The binder covers a loop-rich surface of 2-amino-4-hydroxy-6-hydroxymethyldihydropteridine pyrophosphokinase, a folate biosynthesis enzyme, here from Rhodobacterales. This surface includes an arginine-rich loop bearing a tryptophan, a stretch rich in glycine and proline, and a patch where nonpolar and charged side chains lie together. The binder is a nanobody (VHH) of 119 residues.

Target sequence: MSAIIGLGANLPSKAGVPKQTLCHALTLLESAEIEIKTTSHLYETPCFPAGAGPDYVNAVAMLSTVLSAVDLLSRLHRVEAEMGRERVSRWGQRTLDVDLLAYGEVIHPDLATFQHWLNLPMKEQSKRVPERLILPHPRIQDRAFVLVPLAEIAPDWRHPVLGRTAKQMRDDLEEAEVAQVKALERC

Starting nanobody: QLQLVESGGGLVQPGGSLRLSCEASGSIDDINIMAWYRQAPGKQRELVAWIASEGITNYADSVKGRFTISRDNAKNTVYLQMNSLRPEDTAIYYCAAIFNGPFGRGAHWGKGTPVTVSS

The predicted pose of the binder on its target:
Amino acid sequence: MSAIIGLGANLPSKAGVPKQTLCHALTLLESAEIEIKTTSHLYETPCFPAGAGPDYVNAVAMLSTVLSAVDLLSRLHRVEAEMGRERVSRWGQRTLDVDLLAYGEVIHPDLATFQHWLNLPMKEQSKRVPERLILPHPRIQDRAFVLVPLAEIAPDWRHPVLGRTAKQMRDDLEEAEVAQVKALERC
Amino acid sequence: QLQLVESGGGLVQPGGSLRLSCEASGSIDDINIMAWYRQAPGKQRELVAWIASEGITNYADSVKGRFTISRDNAKNTVYLQMNSLRPEDTAIYYCAAIFNGPFGRGAHWGKGTPVTVSS
């Protein structure tokens, strides 16, 4: 099964600086059940509000896996935990985020639920987290720090609901937003 | 819902000190960083300091060496110790919870506590 994940970090971890954190996370994900097919460059991306913390390092990867979407998500959460993500404090520092962006052409749990999350008013988007896995990730089309690295490695990937390619969705973003996503090296 | 309540503001003479407190309550899932901002009349809100959970901190140049941000995780409280206060520190001080969730990056704001530095 083909899957797409997003990675992000802006604070140091036990593996080092954010660049080292993302690269180490990718090595932890490779297993008999998960093969990393392609990784994007690392990208430096702005925090929001401006100055509210260190800037992020983001990347996108394409995977091949025999795991179900739920089991893959559990594996991603295990990698986050191993990199020192604090879950015991509500104010805990998060040293790594790994998001499941897409799992084949799966729409989960169903189209109506996906469209509900897709259509949330902008004010609500940052305040609400679904209780269940939503696939594809409902914010892909709105996030330069996802679309720029995704369009690098999979420009022709087609969103199973929106019918638009990663390249098209990136091209729809404001040029100023895209310009803030600055390529670094690859792992 | 997340609520942030600031306290400790007031009137103080130049060279004086104040300690601001920000107590957080409610749901704060995906909170990454706590921060203090300030806004003087007619000016834009500006960062004063931020703190991550491991004591990693940052300060605006205008307050370095005078202000100290700290936190008490057991009390869900962040502090701003302000020393050697100057008239230009006069502002409303806001606590902010900075979050980066799967659905966005942003801030949740307190209501503010006023600080006046004047002779």

Residues are numbered sequentially along each chain, not by an antibody scheme. All structures are computed models, and the outcomes drawn from them are predictions rather than measurements. Each candidate is made from and compared with the baseline, the best design up to that point.

## Candidate 1: G26→A

G26→A in CDR1 makes the modelled interaction weaker. The glycine backbone hydrogen-bonds to target R90, whereas the alanine variant cannot be placed reliably on the target. Since only a methyl group is added, the loop may need glycine's small size or backbone freedom. The starting design remains the baseline.

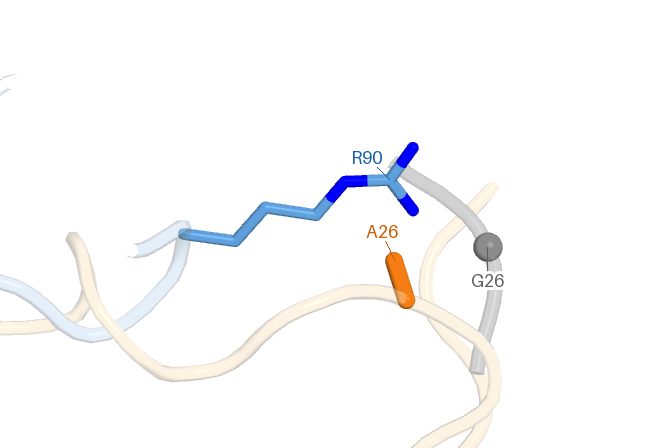
G26→A overlaid on the baseline pose near target R90, with the old residue gray, the new one orange and the target blue. These views use one predicted model apiece and draw its polar contacts as dashes; the text counts only contacts that most of the models share.

## Candidate 2: D30→F

With D30→F in CDR1, predicted binding stays about the same. Aspartate forms salt bridges with target R85 and R94. Phenylalanine gives these up, still rests against R94 and reaches target V129, so nonpolar contact may offset the lost charge pairing. The change is not kept.

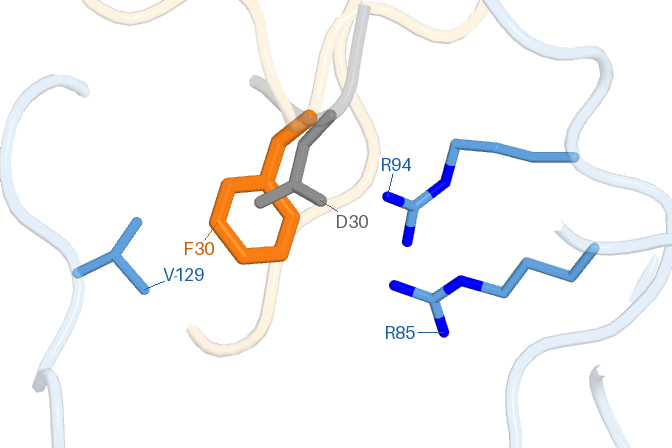
D30→F with target R85, R94 and V129.

## Candidate 3: G104→D

G104→D in CDR3 leaves the modelled interaction essentially unchanged. Where glycine only grazes target R143, aspartate forms a salt bridge with it. However, hydrogen bonds from binder N100 to target D97 and from the binder P102 backbone to target H137 disappear, possibly cancelling the gain. The baseline stands.

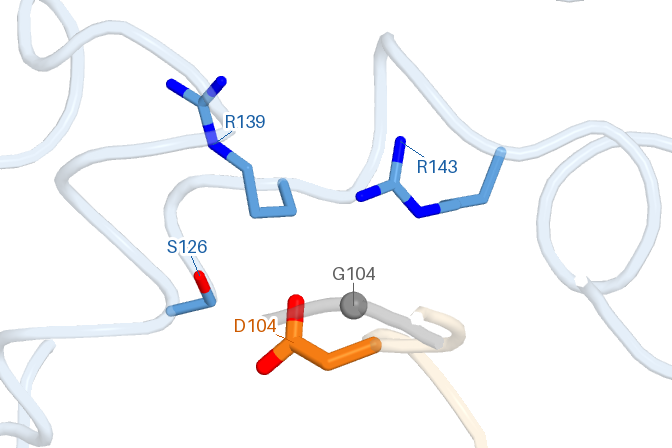
G104→D beside target S126, R139 and R143.

## Candidate 4: W50→R and P102→A

Combining W50→R in CDR2 with P102→A in CDR3 weakens the computed interaction. In the baseline, tryptophan lies against target A52, G53 and P54 and hydrogen-bonds to the G51 backbone, while the proline backbone bonds to target H137. No dependable arrangement emerges for the variant. Losing the broad ring is a plausible cause, but neither change is isolated, and both are dropped.

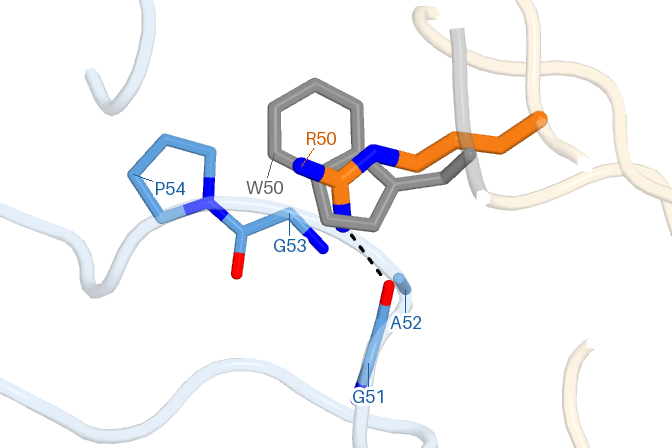
W50→R with target G51, A52, G53 and P54.

## Candidate 5: G26→Y and W50→H

When G26→Y in CDR1 accompanies W50→H in CDR2, the modelled interaction gets much weaker. The new contacts are unknown because the binder's placement is uncertain. Tyrosine may crowd the loop near target R90, and histidine offers less surface than tryptophan to target A52 through P54. Neither is carried forward.

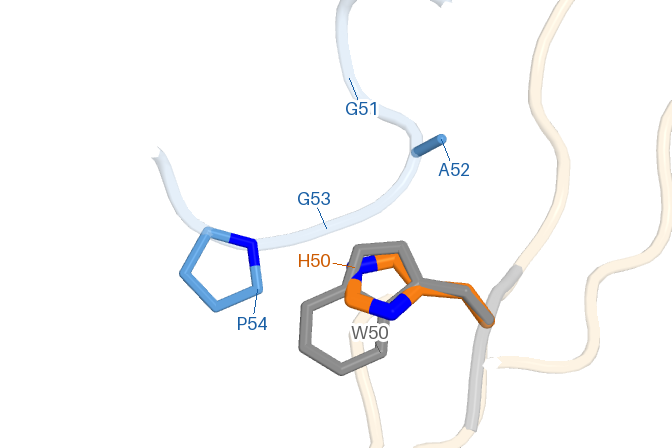
W50→H superimposed on the baseline pose beside target G51 through P54.

## Candidate 6: G26→H

The single CDR1 change G26→H gives a weaker predicted interaction and is discarded. The baseline's backbone hydrogen bond to target R90 cannot be assessed in the variant, which has no well-defined position. Small alanine and larger, polar histidine both do harm, suggesting that what matters is the loss of glycine itself.

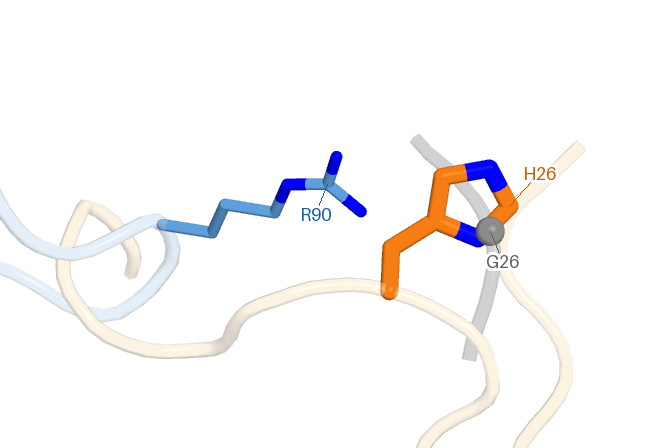
G26→H laid onto the baseline pose near target R90.

## Candidate 7: P102→L

P102→L in CDR3 makes the modelled interaction stronger. Proline offers a backbone hydrogen bond to target H137. Leucine instead fits against target D99, H137, R143, F145 and V146, and its backbone bonds to R143. The longer nonpolar side chain probably fills space that proline cannot reach.

Nearby, binder N100 and R105 gain contact with target F48, although N100 loses its bond to target D97 and binder I28 leaves target R90 and W91. This candidate becomes the baseline.

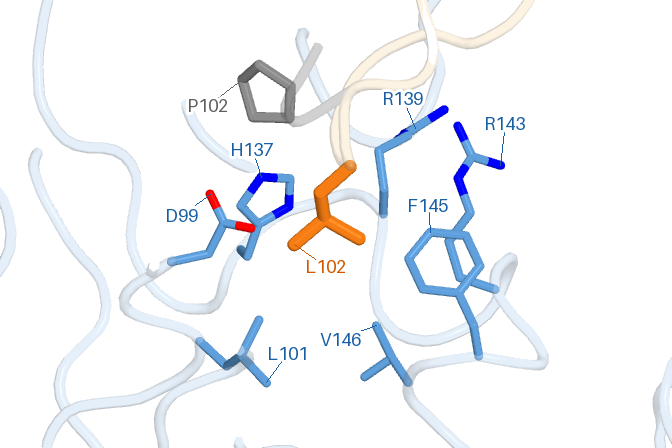
P102→L among target D99, H137, R143, F145 and V146.

## Candidate 8: I31→Q and R105→G

Predicted binding weakens with I31→Q in CDR1 and R105→G in CDR3. Binder position 31 is only in glancing contact with the target before and after. Arginine at 105, however, lies against target F48 and F145, and glycine has no side chain to replace that packing. Hydrogen bonds from binder G26 and R71 to target R90 and W91 also vanish, so either change could contribute. Both are set aside.

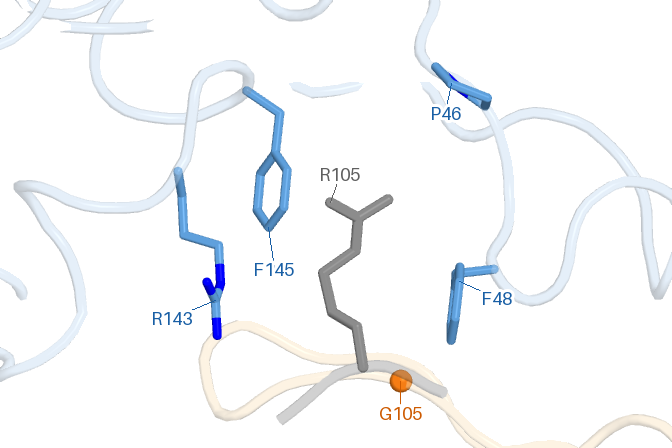
R105→G with target P46, F48, R143 and F145.

## Candidate 9: G26→R and R105→G

Pairing G26→R in CDR1 with R105→G in CDR3 makes the computed interaction far weaker, and no reliable complex results. The pair removes the side chain resting on target F48 and F145 and puts a positive charge where glycine bonds to target R90. Repulsion or loop strain may compound the lost packing. The baseline is retained.

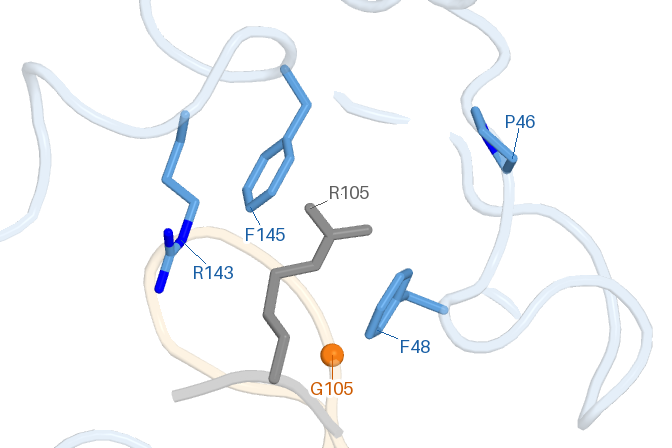
R105→G overlaid on the baseline pose near target F48 and F145.

## Candidate 10: L102→Y

L102→Y in CDR3 has little effect on predicted strength. Tyrosine preserves the backbone bond to target R143 and contact with H137, but exchanges target D99, F145 and V146 for V129, P130 and P138. This region appears to accept a bulky side chain in more than one way. Leucine stays.

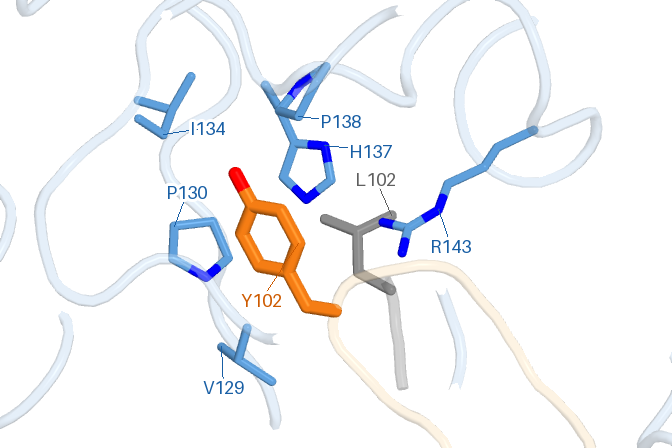
L102→Y near target V129, P130, H137, P138 and R143, with the earlier binder laid onto the new pose.

## Candidate 11: S27→Y

After S27→Y in CDR1, the modelled interaction holds level. Serine only brushes target R90, and tyrosine finds no lasting partner, so the added ring seems to go unused. A salt bridge appears between binder D29 and target R87 without a net benefit, and the change is not adopted.

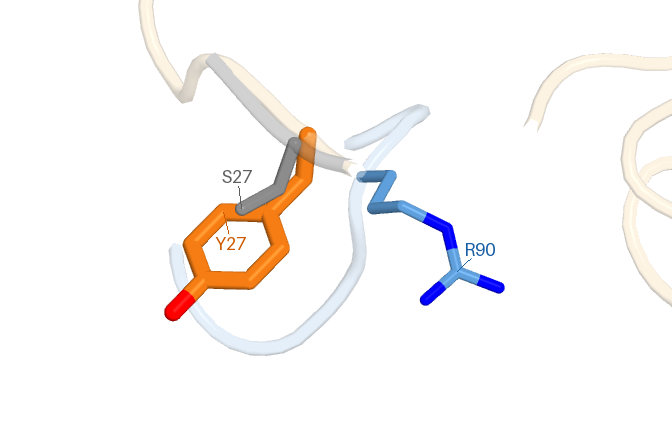
S27→Y with target R90.

## Candidate 12: L102→N and R105→K

The CDR3 changes L102→N and R105→K sharply weaken the modelled interaction. Asparagine hydrogen-bonds to target D99 and still touches H137, but lacks leucine's contacts with R143, F145 and V146. Lysine keeps target F145 and trades F48 for Y56. Binder G26 and W50 also lose hydrogen bonds. The new polar bond apparently cannot make up for these losses, though the cost cannot be assigned to one change. Both are rejected.

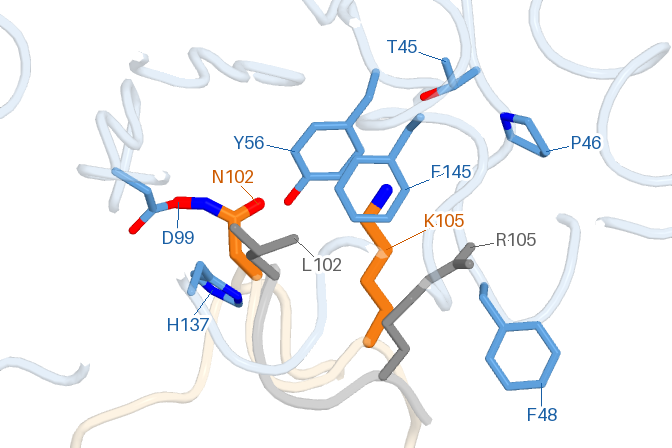
L102→N and R105→K with target F48, Y56, D99, H137 and F145.

## Candidate 13: D30→E and F103→E

D30→E in CDR1 together with F103→E in CDR3 leaves computed binding about where it was. E30 retains a backbone bond to target R94 and adds a salt bridge to it. E103 hydrogen-bonds to target H137 but abandons phenylalanine's broad packing, which includes target W117, V129, P130 and P138. The new polar contacts may compensate, but they do not clearly explain why so much packing can be spared. The baseline is unchanged.

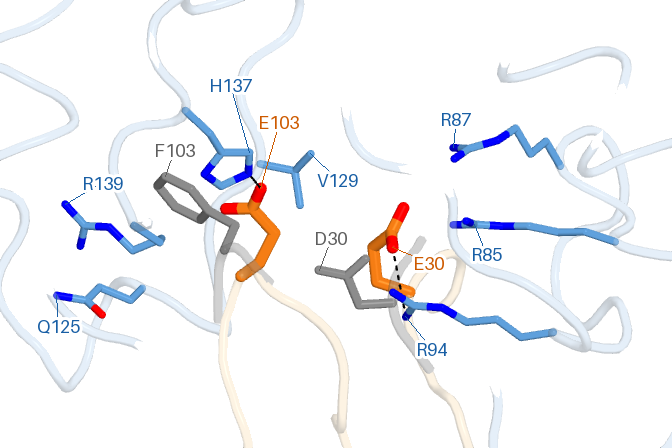
D30→E and F103→E with target R85, R94, V129, H137 and R139.

## Candidate 14: N32→D and F103→M

With N32→D in CDR1 and F103→M in CDR3, the predicted interaction becomes much weaker. In the baseline, asparagine hydrogen-bonds to target N10 and touches R94, and phenylalanine covers the patch around target P130 and H137. The variant has no trustworthy placement. Aspartate lacks the amide's hydrogen-bond donor and methionine lacks the flat ring, and either loss could matter. Neither change is kept.

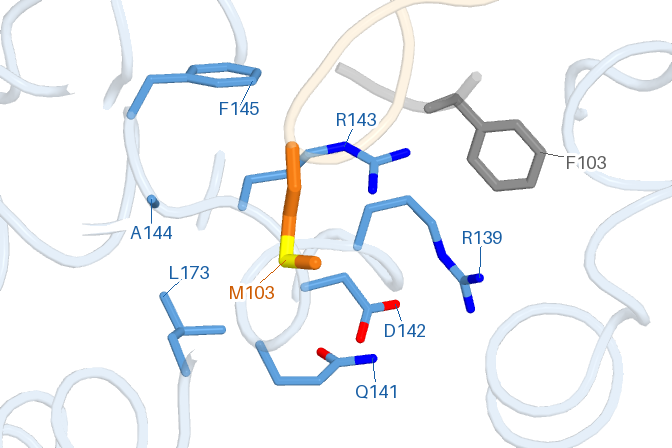
F103→M superimposed on the baseline pose near target R139, R143 and F145.

## Candidate 15: F103→W

F103→W in CDR3 strengthens the computed interaction. Tryptophan keeps contact with target V129, P130, H137, P138 and R139 and adds a hydrogen bond to H137, while giving up W117, R128 and the backbone bond to R143. It may succeed by combining packing like phenylalanine's with a polar link to H137, which glutamate also makes. Binder N32 also gains a hydrogen bond to target Y56. This is the new baseline.

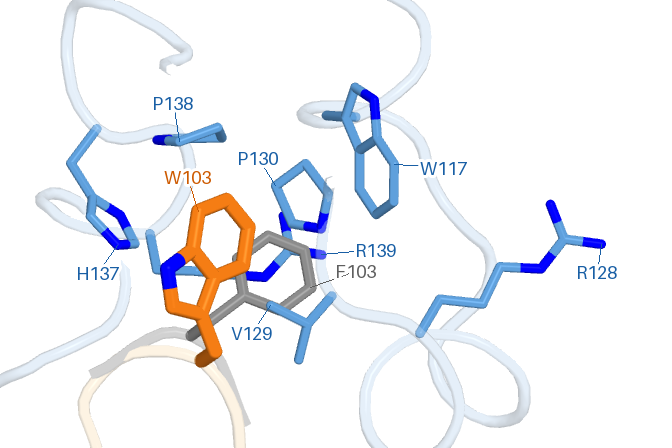
F103→W among target W117, V129, P130, H137, P138 and R139.

## Candidate 16: D29→S and G104→E

Introducing D29→S in CDR1 and G104→E in CDR3 yields a stronger modelled interaction. D29 has no persistent partner, whereas serine lightly touches target E86, V88 and R90. At binder position 104, a faint contact with target R143 gives way to packing against V129, with no salt bridge evident. Binder W103 now reaches target W117, and binder R105 regains target F48. A better-seated CDR3 may contribute, but neither change can be credited alone. Both enter the baseline.

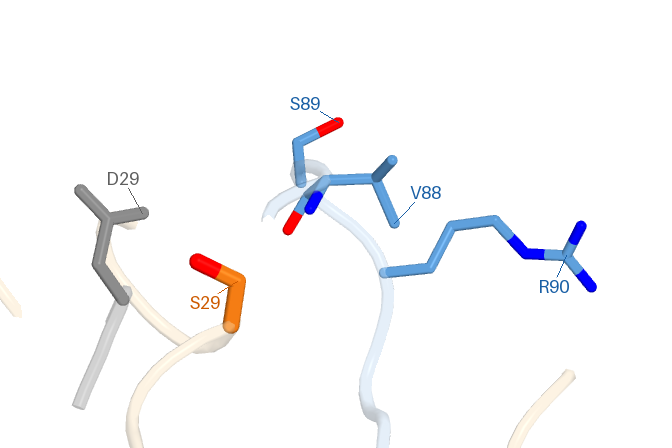
D29→S near target V88, S89 and R90, with the earlier binder laid onto the new pose.

## Candidate 17: W50→I and A107→F

W50→I in CDR2 plus A107→F in CDR3 greatly weakens predicted binding. In the baseline, tryptophan covers target A52, G53 and P54, and alanine meets target P49. The variant's position is too uncertain to assign contacts. Isoleucine may cover that stretch poorly, or phenylalanine may be too large beside the proline. Both are dropped.

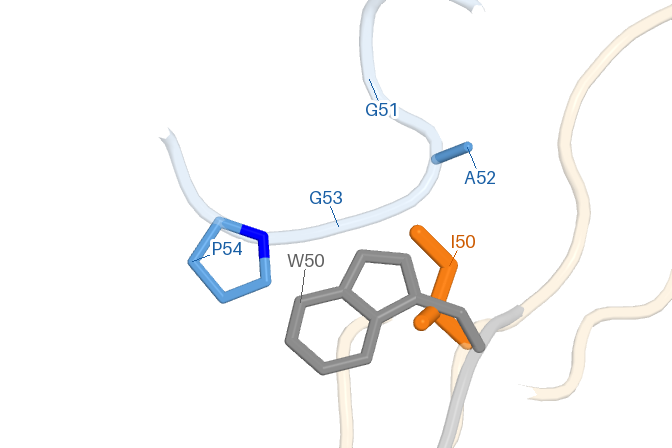
W50→I overlaid on the baseline pose beside target G51 through P54.

## Candidate 18: A107→V

A107→V in CDR3 makes no appreciable difference to the modelled interaction. Valine touches target P49 as alanine does, while binder I98 loses contact with that proline and binder R105 loses target F145. The extra bulk seems to add no useful surface, so alanine remains.

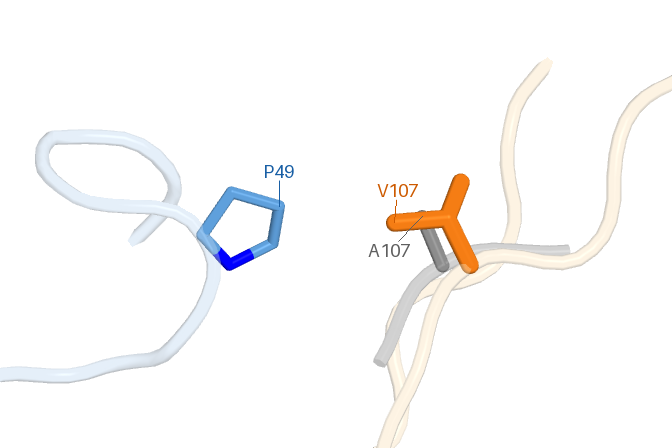
A107→V with target P49.

## The resulting design

The best design overall is candidate 16, which carries D29→S, P102→L, F103→W and G104→E. Its predicted interaction is far stronger than that of the starting nanobody, although confidence in the modelled interface is only moderate.

Final nanobody: QLQLVESGGGLVQPGGSLRLSCEASGSISDINIMAWYRQAPGKQRELVAWIASEGITNYADSVKGRFTISRDNAKNTVYLQMNSLRPEDTAIYYCAAIFNGLWERGAHWGKGTPVTVSS

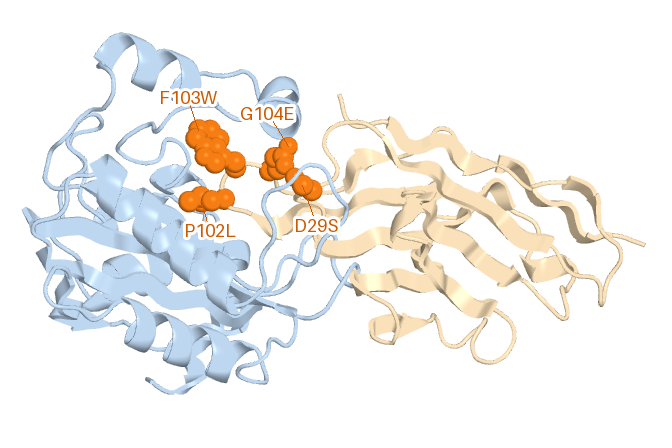
The whole final complex, with the target pale blue, the binder pale orange and side chains that differ from the start as orange spheres.

Against this target, the predictions favor bulky, largely nonpolar side chains in the middle of CDR3. At binder position 102, leucine packs beside target H137, R143 and F145, and tyrosine does about as well. At 103 they favor tryptophan, which both covers the patch around target P130 and hydrogen-bonds to H137. Binder S29 and E104 are supported only as a pair.

The predictions also favor retaining binder G26, since every candidate replacing it fares worse. Evidence from paired changes, and so less certain, supports a broad aromatic ring at binder position 50 against target A52 through P54, an amide at 32 near target N10 and Y56, and arginine at 105 along target F48 and F145. Binder I28, M34, R71, N76 and V78 surround target W91, though none is varied here.

The changes tried at binder positions 27 and 30, and valine at 107, are tolerated without benefit, and a new salt bridge does not by itself ensure stronger predicted binding. The models argue most against replacing binder G26, and against combinations that remove the W50 ring or strip packing from binder positions 102 and 105.